The target is a bacterial PepSY domain-containing protein.

Target sequence: MKHLLLIGALLLSFSSFAGPGGGHSHGHGHSHSKKSISKEKTSEIGRYHVERLIKAGKIDASWKSSTLDKSEKKKFGKKTEWVVTFDNEKGVKGKKLYIFLKLSGEFVAANFTGK

Starting nanobody (VHH), numbered sequentially along the chain: QVQLVESGGGSVQAGGSLRLSCAASGNTGSLWAMGWFRQAPGKEREGVAALIVFTPKTYYADSVKGRFTVSLDNAKNTVYLQMNSLKPEDTALYYCAAEEWIREDPGNGKDGYSYWGQGTQVTVSA

Structure prediction before any mutation:
Amino acid sequence: MKHLLLIGALLLSFSSFAGPGGGHSHGHGHSHSKKSISKEKTSEIGRYHVERLIKAGKIDASWKSSTLDKSEKKKFGKKTEWVVTFDNEKGVKGKKLYIFLKLSGEFVAANFTGK
Amino acid sequence: QVQLVESGGGSVQAGGSLRLSCAASGNTGSLWAMGWFRQAPGKEREGVAALIVFTPKTYYADSVKGRFTVSLDNAKNTVYLQMNSLKPEDTALYYCAAEEWIREDPGNGKDGYSYWGQGTQVTVSA
């Protein structure tokens, strides 16, 4: 259901930008005054997504008892994201779940490797 | 890195059965979903069956519902496709696929899978 036209339009806005030495609207190195959410807020958002993924049948119910391991900023190419990590002591063998958020807190993705 | 190796293909008469196996090796703990796809000559690869690892959730193409069963043996990191009541239309190269990223729907499209096996041929004679 992903609307490619919408994504394409958004992508066009990222590059309007900068010249050397002139007074300019540099666009892309600066996320429009959006600041990173606090580390503490990421744990709340991460837990919300763990519960959402369980309800959607995307991860098993044992993740409900998972505990927060850490939240940290990581670079992926030119973008920095929050990576919120949960440990699952029940169920699968010490497995970790990684929730990737934009600095704004918007959900990006999840996996079991953090990479 | 995950490697996938299919086996169990072969020739069978219509109405017969086959069981395909797909052994996963490498960093298999990273896997979120596993599934089976097939491709007949001159046709696009299509989804057959899939499951989400460690959940009871499974997915089937309409054309195989009631005849095919996907299952996983976690201890052996092996996914199976039990194929019953085979028809000539099931003739195809069958591929195992796996994915690490948690996505909206693992069952519908080849674009949701990053790891692929080499395929095993299934031929069903009339």

Nothing here was tested experimentally; all structures and effects on binding are computational predictions.

Variant 1 combines Arg103Tyr and Glu104Asp in the binder's CDR3, and predicted affinity rises. Arg103 only grazes target Lys58, whereas Tyr103 packs against target Ala109 and hydrogen-bonds to Lys58 through its backbone, as Glu104 did before. In the shifted pose, Asp104 forms salt bridges with target Arg52 and Lys58 and rests against Phe107. Removing a positive charge and repositioning a negative one plausibly suits this basic patch, although neither mutation is isolated. This becomes the working design.

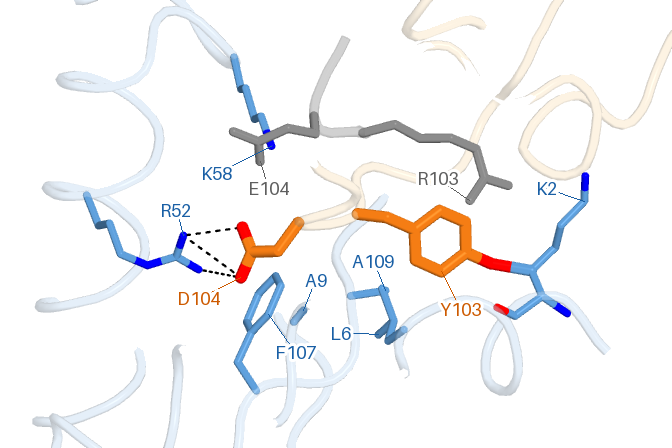
Arg103Tyr and Glu104Asp near target Arg52, Lys58, Phe107 and Ala109, with old side chains in gray, new ones in orange and target residues in blue. The close-ups each come from a single predicted structure, whose polar contacts are dashed; the description keeps to bonds found in a majority of the models.

Variant 2, Tyr103Leu, is predicted to be harmless but brings no gain. Leucine keeps the backbone hydrogen bond to target Lys58, which needs no particular side chain, but gives up the packing on Ala109. The pose moves, separating binder Trp101 from target Lys115 and binder Asp104 from target Arg52 and Phe107. The contacts do not explain why these losses are tolerated. Tyr103 stays.

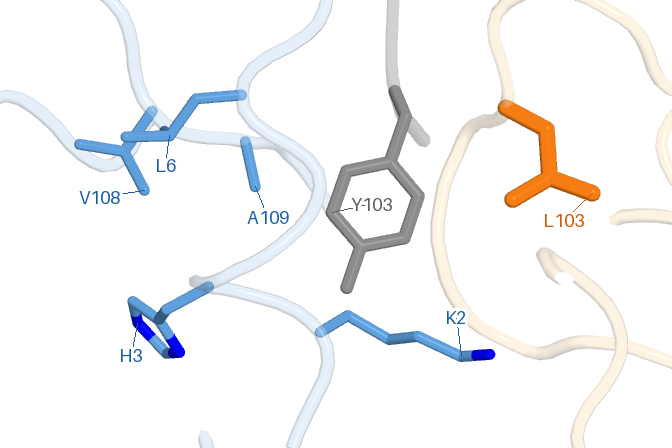
Tyr103Leu with target Lys2, His3, Leu6, Val108 and Ala109.

Variant 3 introduces Ile102Leu and Asp104Ile in CDR3, and predicted affinity falls sharply. No reliable pose emerges. In the working design, Ile102 sits among target Leu53, Lys58, Ala110 and Phe112 and pairs its backbone with the strand at Ala110, while binder Asp104 supplies the salt bridges. Losing the charge, altering the branching at position 102, or both could be responsible. The pair is dropped.

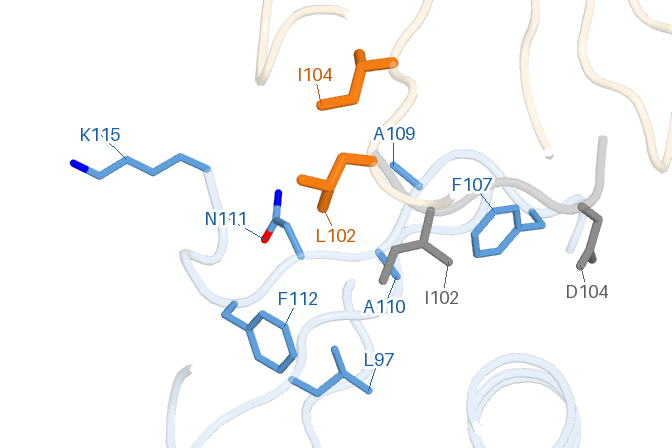
Ile102Leu and Asp104Ile with target Phe107, Ala109, Ala110 and Phe112.

Variant 4 pairs Phe54Leu in CDR2 with Gly112Ser in CDR3 and is predicted to be harmful. Phe54 lies against target Val92, Lys93 and Phe112, but the smaller leucine merely brushes Asp60. Binder position 112 makes only marginal contact before and after. Lost packing at position 54, with nothing to replace it, is the likelier cause, though the mutations are not separated. Neither is kept.

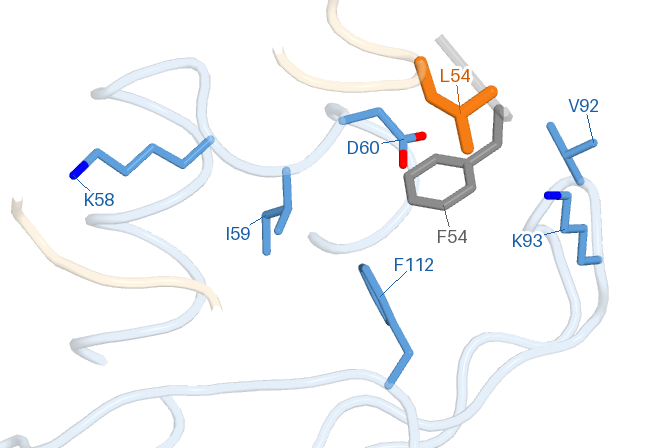
Phe54Leu with target Asp60, Val92, Lys93 and Phe112.

With Phe54Gln alone, in variant 5, predicted affinity rises. Glutamine leaves target Val92 and Lys93 but still packs on Phe112, adds packing on Asp60, and hydrogen-bonds to Trp63 and the Asp60 backbone. Its amide appears to satisfy polar groups that neither phenylalanine nor leucine can. The pose also adjusts, bringing binder Trp101 against target His26, binder Tyr113 against target Gly22, and binder Gly112 into a backbone hydrogen bond with target Gly23. Gln54 joins the working design.

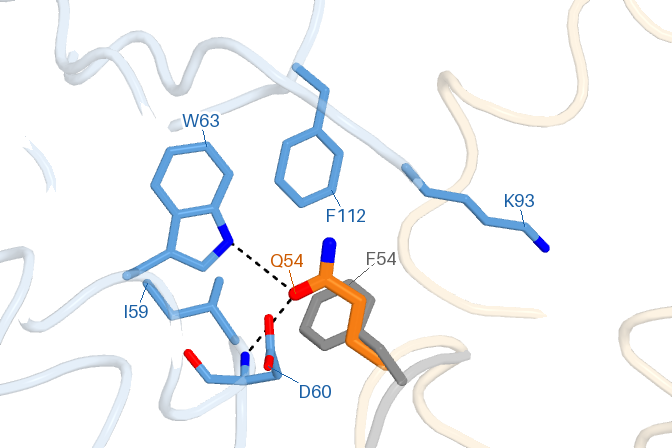
Phe54Gln with target Asp60, Trp63 and Phe112, the old binder superimposed on the new pose.

Variant 6 carries Trp101Asn and Lys110Pro in CDR3, a combination predicted to be harmful. Trp101 spreads across target His26, Phe100, Ala109, Ala110, Asn111 and Lys115, whereas asparagine offers just a hydrogen bond to Asn111. The binder shifts, and its Trp32, Ala33 and Ala50 leave target Pro20. Binder position 110 has no stable contact in either form, but proline could constrain the loop, so the lost ring may not be the only cause. Both mutations are discarded.

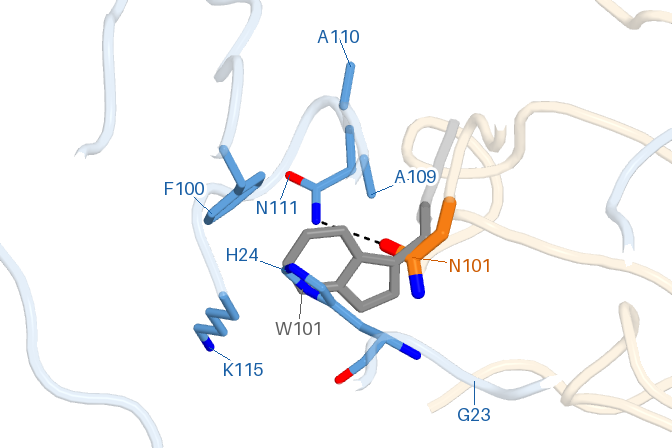
Trp101Asn with target Phe100, Ala109, Ala110, Asn111 and Lys115.

Variant 7 makes the CDR2 mutation Ala50Val, and predicted affinity falls. Alanine touches target Phe17 and Pro20, while valine retains only Phe17. In the altered pose, binder Ile52 also loses target Pro20, and binder Gly112 and Tyr113 lose their contacts with target Gly23 and Gly22. The branched side chain probably leaves too little room for this glycine-rich target loop to settle. Ala50 is retained.

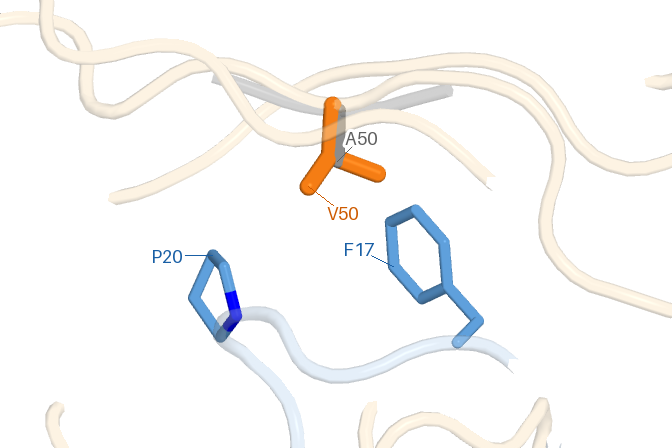
Ala50Val beside target Phe17 and Pro20.

Variant 8 combines Trp101Asn, Asp105Ser and Gly107Ala in CDR3, leaving predicted affinity essentially unchanged. Asn101 again trades broad packing for a hydrogen bond to target Asn111, and the same binder residues as in variant 6 leave target Pro20. Ser105 gains a backbone hydrogen bond to target Lys58, where aspartate only skimmed Gly21, and Ala107 loses glycine's faint contacts with the target loop. The accompanying mutations may offset the loss of tryptophan, but their shares are unknown. The working design stays as it is.

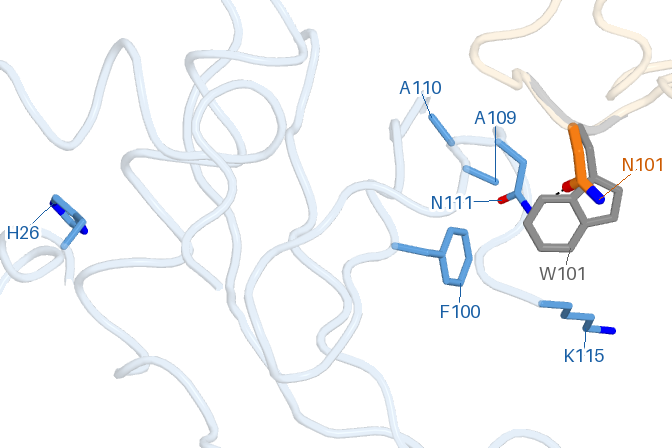
Trp101Asn with target His26, Phe100, Asn111 and Lys115.

Ile52Phe, the CDR2 mutation in variant 9, is predicted to be harmful. Phenylalanine preserves isoleucine's packing on target Pro20 and Lys58 and adds Gly57. Binder Val53 and Gln54 gain contacts with target Lys93 and Ile59, respectively, while binder Trp101 loses target Ala110. That loss may matter, but the contacts give no clear explanation, and Ile52 remains.

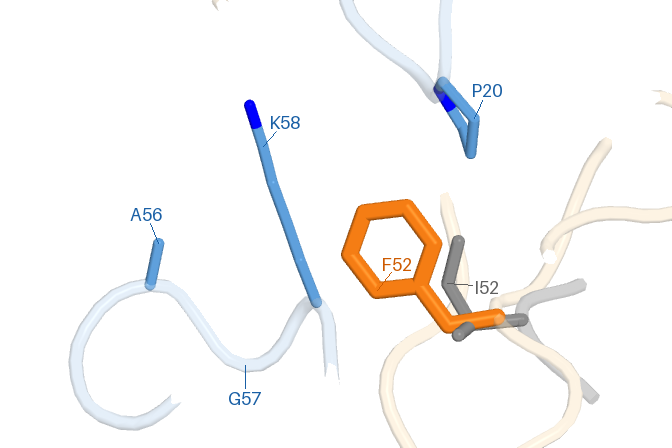
Ile52Phe with target Pro20, Ala56, Gly57 and Lys58.

In variant 10, CDR3 receives Ile102Thr, Tyr103His and Pro106Leu, and predicted affinity falls steeply. The complex cannot be modelled with confidence, so only the old contacts offer clues. Threonine would bring a hydroxyl into the largely hydrophobic site of Ile102. Tyr103 by now lies along target Gly21, Gly22, His24 and Ala109 and hydrogen-bonds to the His24 backbone, while binder Pro106 touches target Ala18 and pairs its backbone with Gly21. Any of these interactions could be disrupted, and none of the mutations is adopted.

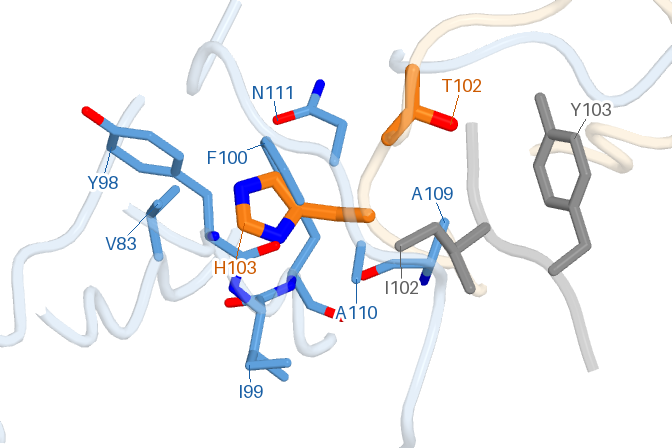
Tyr103His and Ile102Thr, placed on the earlier design's pose, with target Phe100, Ala109, Ala110 and Asn111.

Variant 11, Asp111Thr in CDR3, is predicted to be neutral. Aspartate is only just within reach of target Gly22 and Gly23, and threonine has no persistent partner, suggesting that this side chain contributes little. New packing elsewhere, including binder Trp32 on target Phe112, yields no net benefit. The working design keeps Asp111.

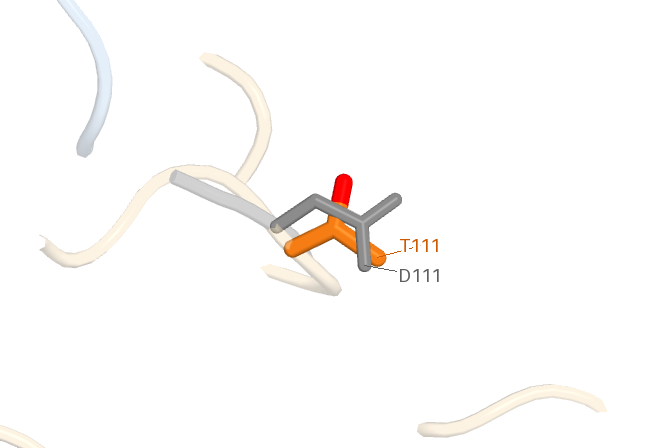
Asp111Thr, with no target residue near enough to be drawn.

Variant 12 joins Trp32Phe in CDR1 to Trp101Asp in CDR3, and predicted affinity falls. Trp32 packs on target Pro20 and Lys58 and donates a hydrogen bond to the Lys58 backbone; phenylalanine keeps only the Lys58 packing. Asp101 hydrogen-bonds to target Asn111 but cannot cover the surface that tryptophan does. As the pose shifts, binder Ala33, Ala50 and Ile52 also leave target Pro20. The resemblance to variant 6 points toward position 101 without proving it. The pair is set aside.

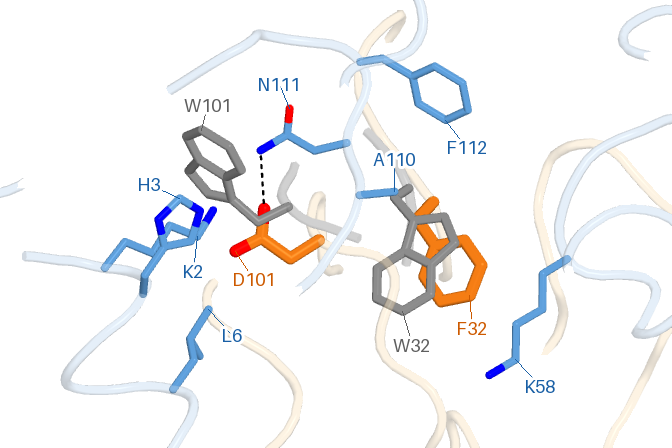
Trp101Asp and Trp32Phe with target Lys58, Ala110, Asn111 and Phe112.

Variant 13 carries Tyr103Phe and Tyr113Phe in CDR3 and is predicted to be very harmful. It yields no dependable pose. In the working design, these tyrosines hydrogen-bond to the backbones of target His24 and Pro20, respectively, so their hydroxyls may hold the flexible loop in place. Leucine was tolerated at position 103 in variant 2, but that was before the His24 bond appeared. Which hydroxyl matters more is unresolved, and both tyrosines stay.

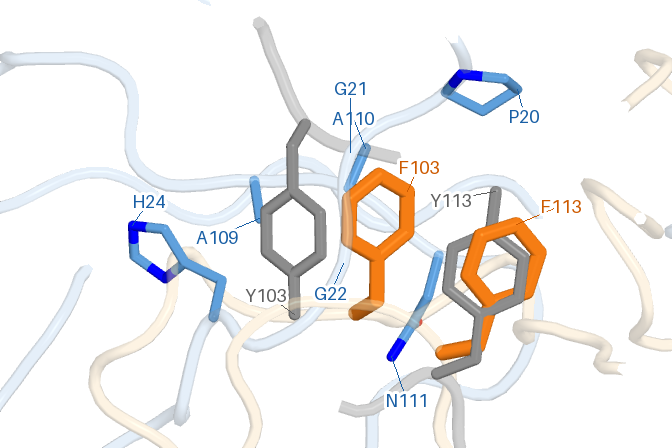
Tyr103Phe and Tyr113Phe, overlaid on the earlier design's pose, with target Pro20, Gly22, His24 and Ala109.

Variant 14 contains Trp101Asn by itself, and predicted affinity falls. Asparagine touches target His24 and hydrogen-bonds to Asn111, which apparently cannot replace the broad indole surface. The pose moves: binder Gly29 gains a backbone hydrogen bond to target Lys95, but binder Tyr103, Gly112 and Tyr113 lose theirs to the glycine-rich loop. This supports the inference that the other mutations in variant 8 compensate for a cost at position 101. Trp101 is kept.

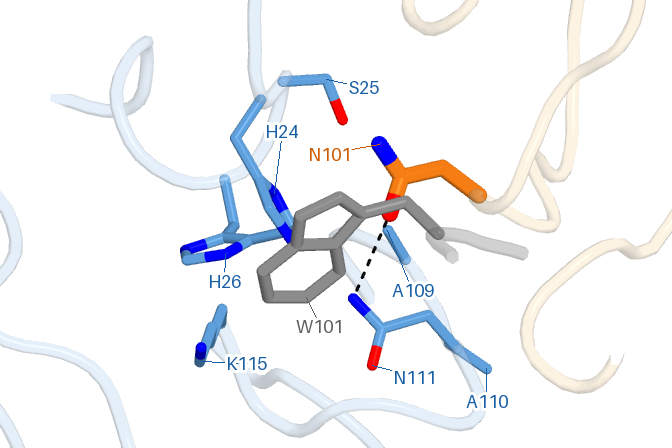
Trp101Asn with target His24, His26, Ala109 and Asn111.

Variant 15 brings together Leu31Ile and Trp32Phe in CDR1 and Pro56Gly in CDR2, and the set is predicted to be helpful. Phe32 lacks tryptophan's hydrogen bond but, unlike in variant 12, packs on both target Pro20 and Lys58. Binder position 31 still only grazes target Phe112, and binder position 56 has no lasting contact. Binder Gln54 gains packing on target Ile59, perhaps because glycine relaxes CDR2, although no single mutation can be credited. All three enter the working design.

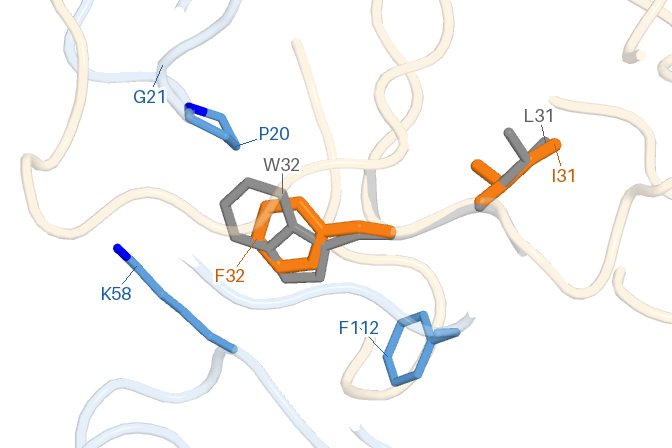
Trp32Phe and Leu31Ile with target Pro20, Gly21, Lys58 and Phe112.

With Ile31Met in CDR1 and Lys110Asp in CDR3, variant 16 shows about the same predicted affinity. Methionine, like isoleucine, hardly reaches target Phe112. Asp110 gains a hydrogen bond to the backbone of target Gly22 where lysine had no steady partner, but such a bond may do little more than replace one to water. Neither mutation is carried forward.

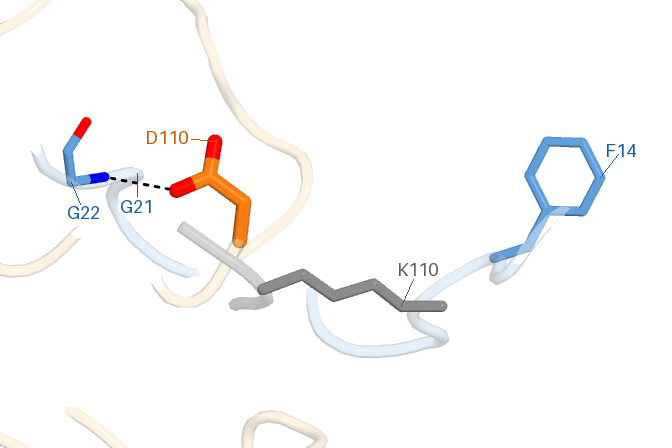
Lys110Asp with target Phe14, Gly21 and Gly22.

Variant 17 places Trp101Asp, Asn108Leu and Asp111Glu in CDR3, and predicted affinity falls by a wide margin. Asp101 touches target Lys2 and hydrogen-bonds to Asn111 in place of tryptophan's extensive packing. In the shifted pose, binder Ala33 and Ile52 leave target Pro20, and binder Tyr59 leaves target Gly19. Binder positions 108 and 111 make little or no contact either way, so a small charged residue at 101 is the leading suspect, though effects on loop shape remain possible. The set is rejected.

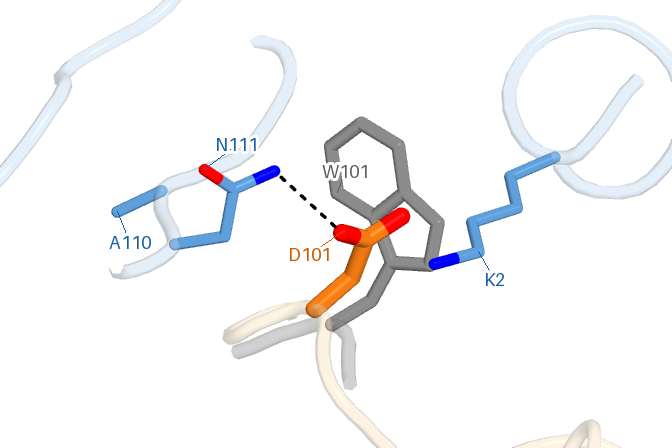
Trp101Asp with target Lys2, Ala110 and Asn111, the old binder superimposed on the new pose.

Variant 18, Asp104Leu in CDR3, is predicted to be severely harmful. No credible pose is found. Asp104 forms a salt bridge with target Arg52 and packs on Phe107; leucine has a similar shape but no charge. Loss of the ion pair is the likely cause and may also have contributed in variant 3. Asp104 stays.

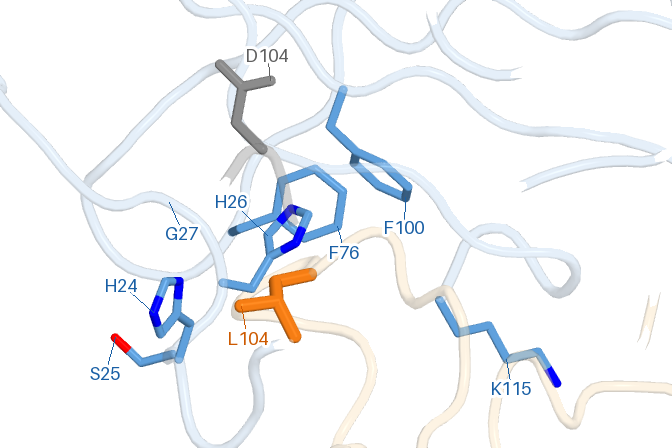
Asp104Leu, placed on the earlier design's pose, with target His24, His26, Phe100 and Lys115.

The best design overall is variant 15, which carries Leu31Ile, Trp32Phe, Phe54Gln, Pro56Gly, Arg103Tyr and Glu104Asp. Its predicted affinity is far above that of the starting nanobody, and its interface is modelled with confidence.

Final sequence: QVQLVESGGGSVQAGGSLRLSCAASGNTGSIFAMGWFRQAPGKEREGVAALIVQTGKTYYADSVKGRFTVSLDNAKNTVYLQMNSLKPEDTALYYCAAEEWIYDDPGNGKDGYSYWGQGTQVTVSA

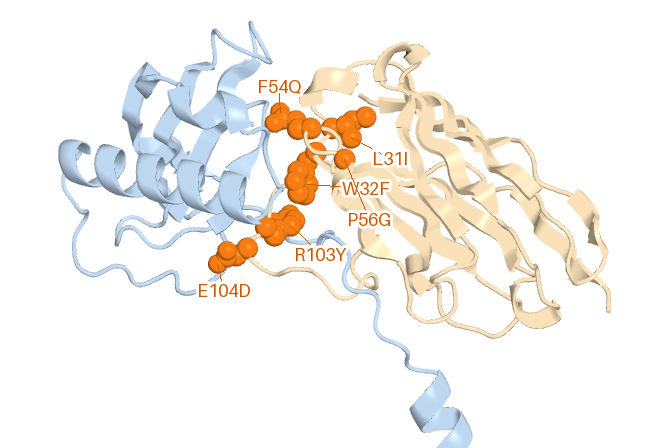
The final complex, with the target in pale blue, the binder in pale orange and side chains that differ from the start as orange spheres.

Against this target, the predictions favor a CDR3 that combines hydrophobic packing with a well-placed negative charge. Binder position 101 is best served by a large aromatic, tryptophan, covering the target strand from Ala109 to Asn111. Isoleucine at 102 fits against target Leu53 and Phe112 while pairing with the strand backbone, although it was never mutated alone. Aspartate at 104 meets target Arg52. Tyrosines at 103 and 113 appear to secure the target's glycine-rich loop through their hydroxyls.

Outside CDR3, the predictions favor glutamine at binder position 54, for hydrogen bonds to target Asp60 and Trp63. Near target Pro20, they favor a small residue at binder position 50, isoleucine over phenylalanine at 52, and an aromatic ring at 32, whose hydrogen bond seems dispensable. Binder positions 31, 110 and 111 tolerate some substitutions. The changes to avoid are small polar residues at 101, hydrophobic residues at 104, added bulk at 50 or 52, and removal of both tyrosine hydroxyls together.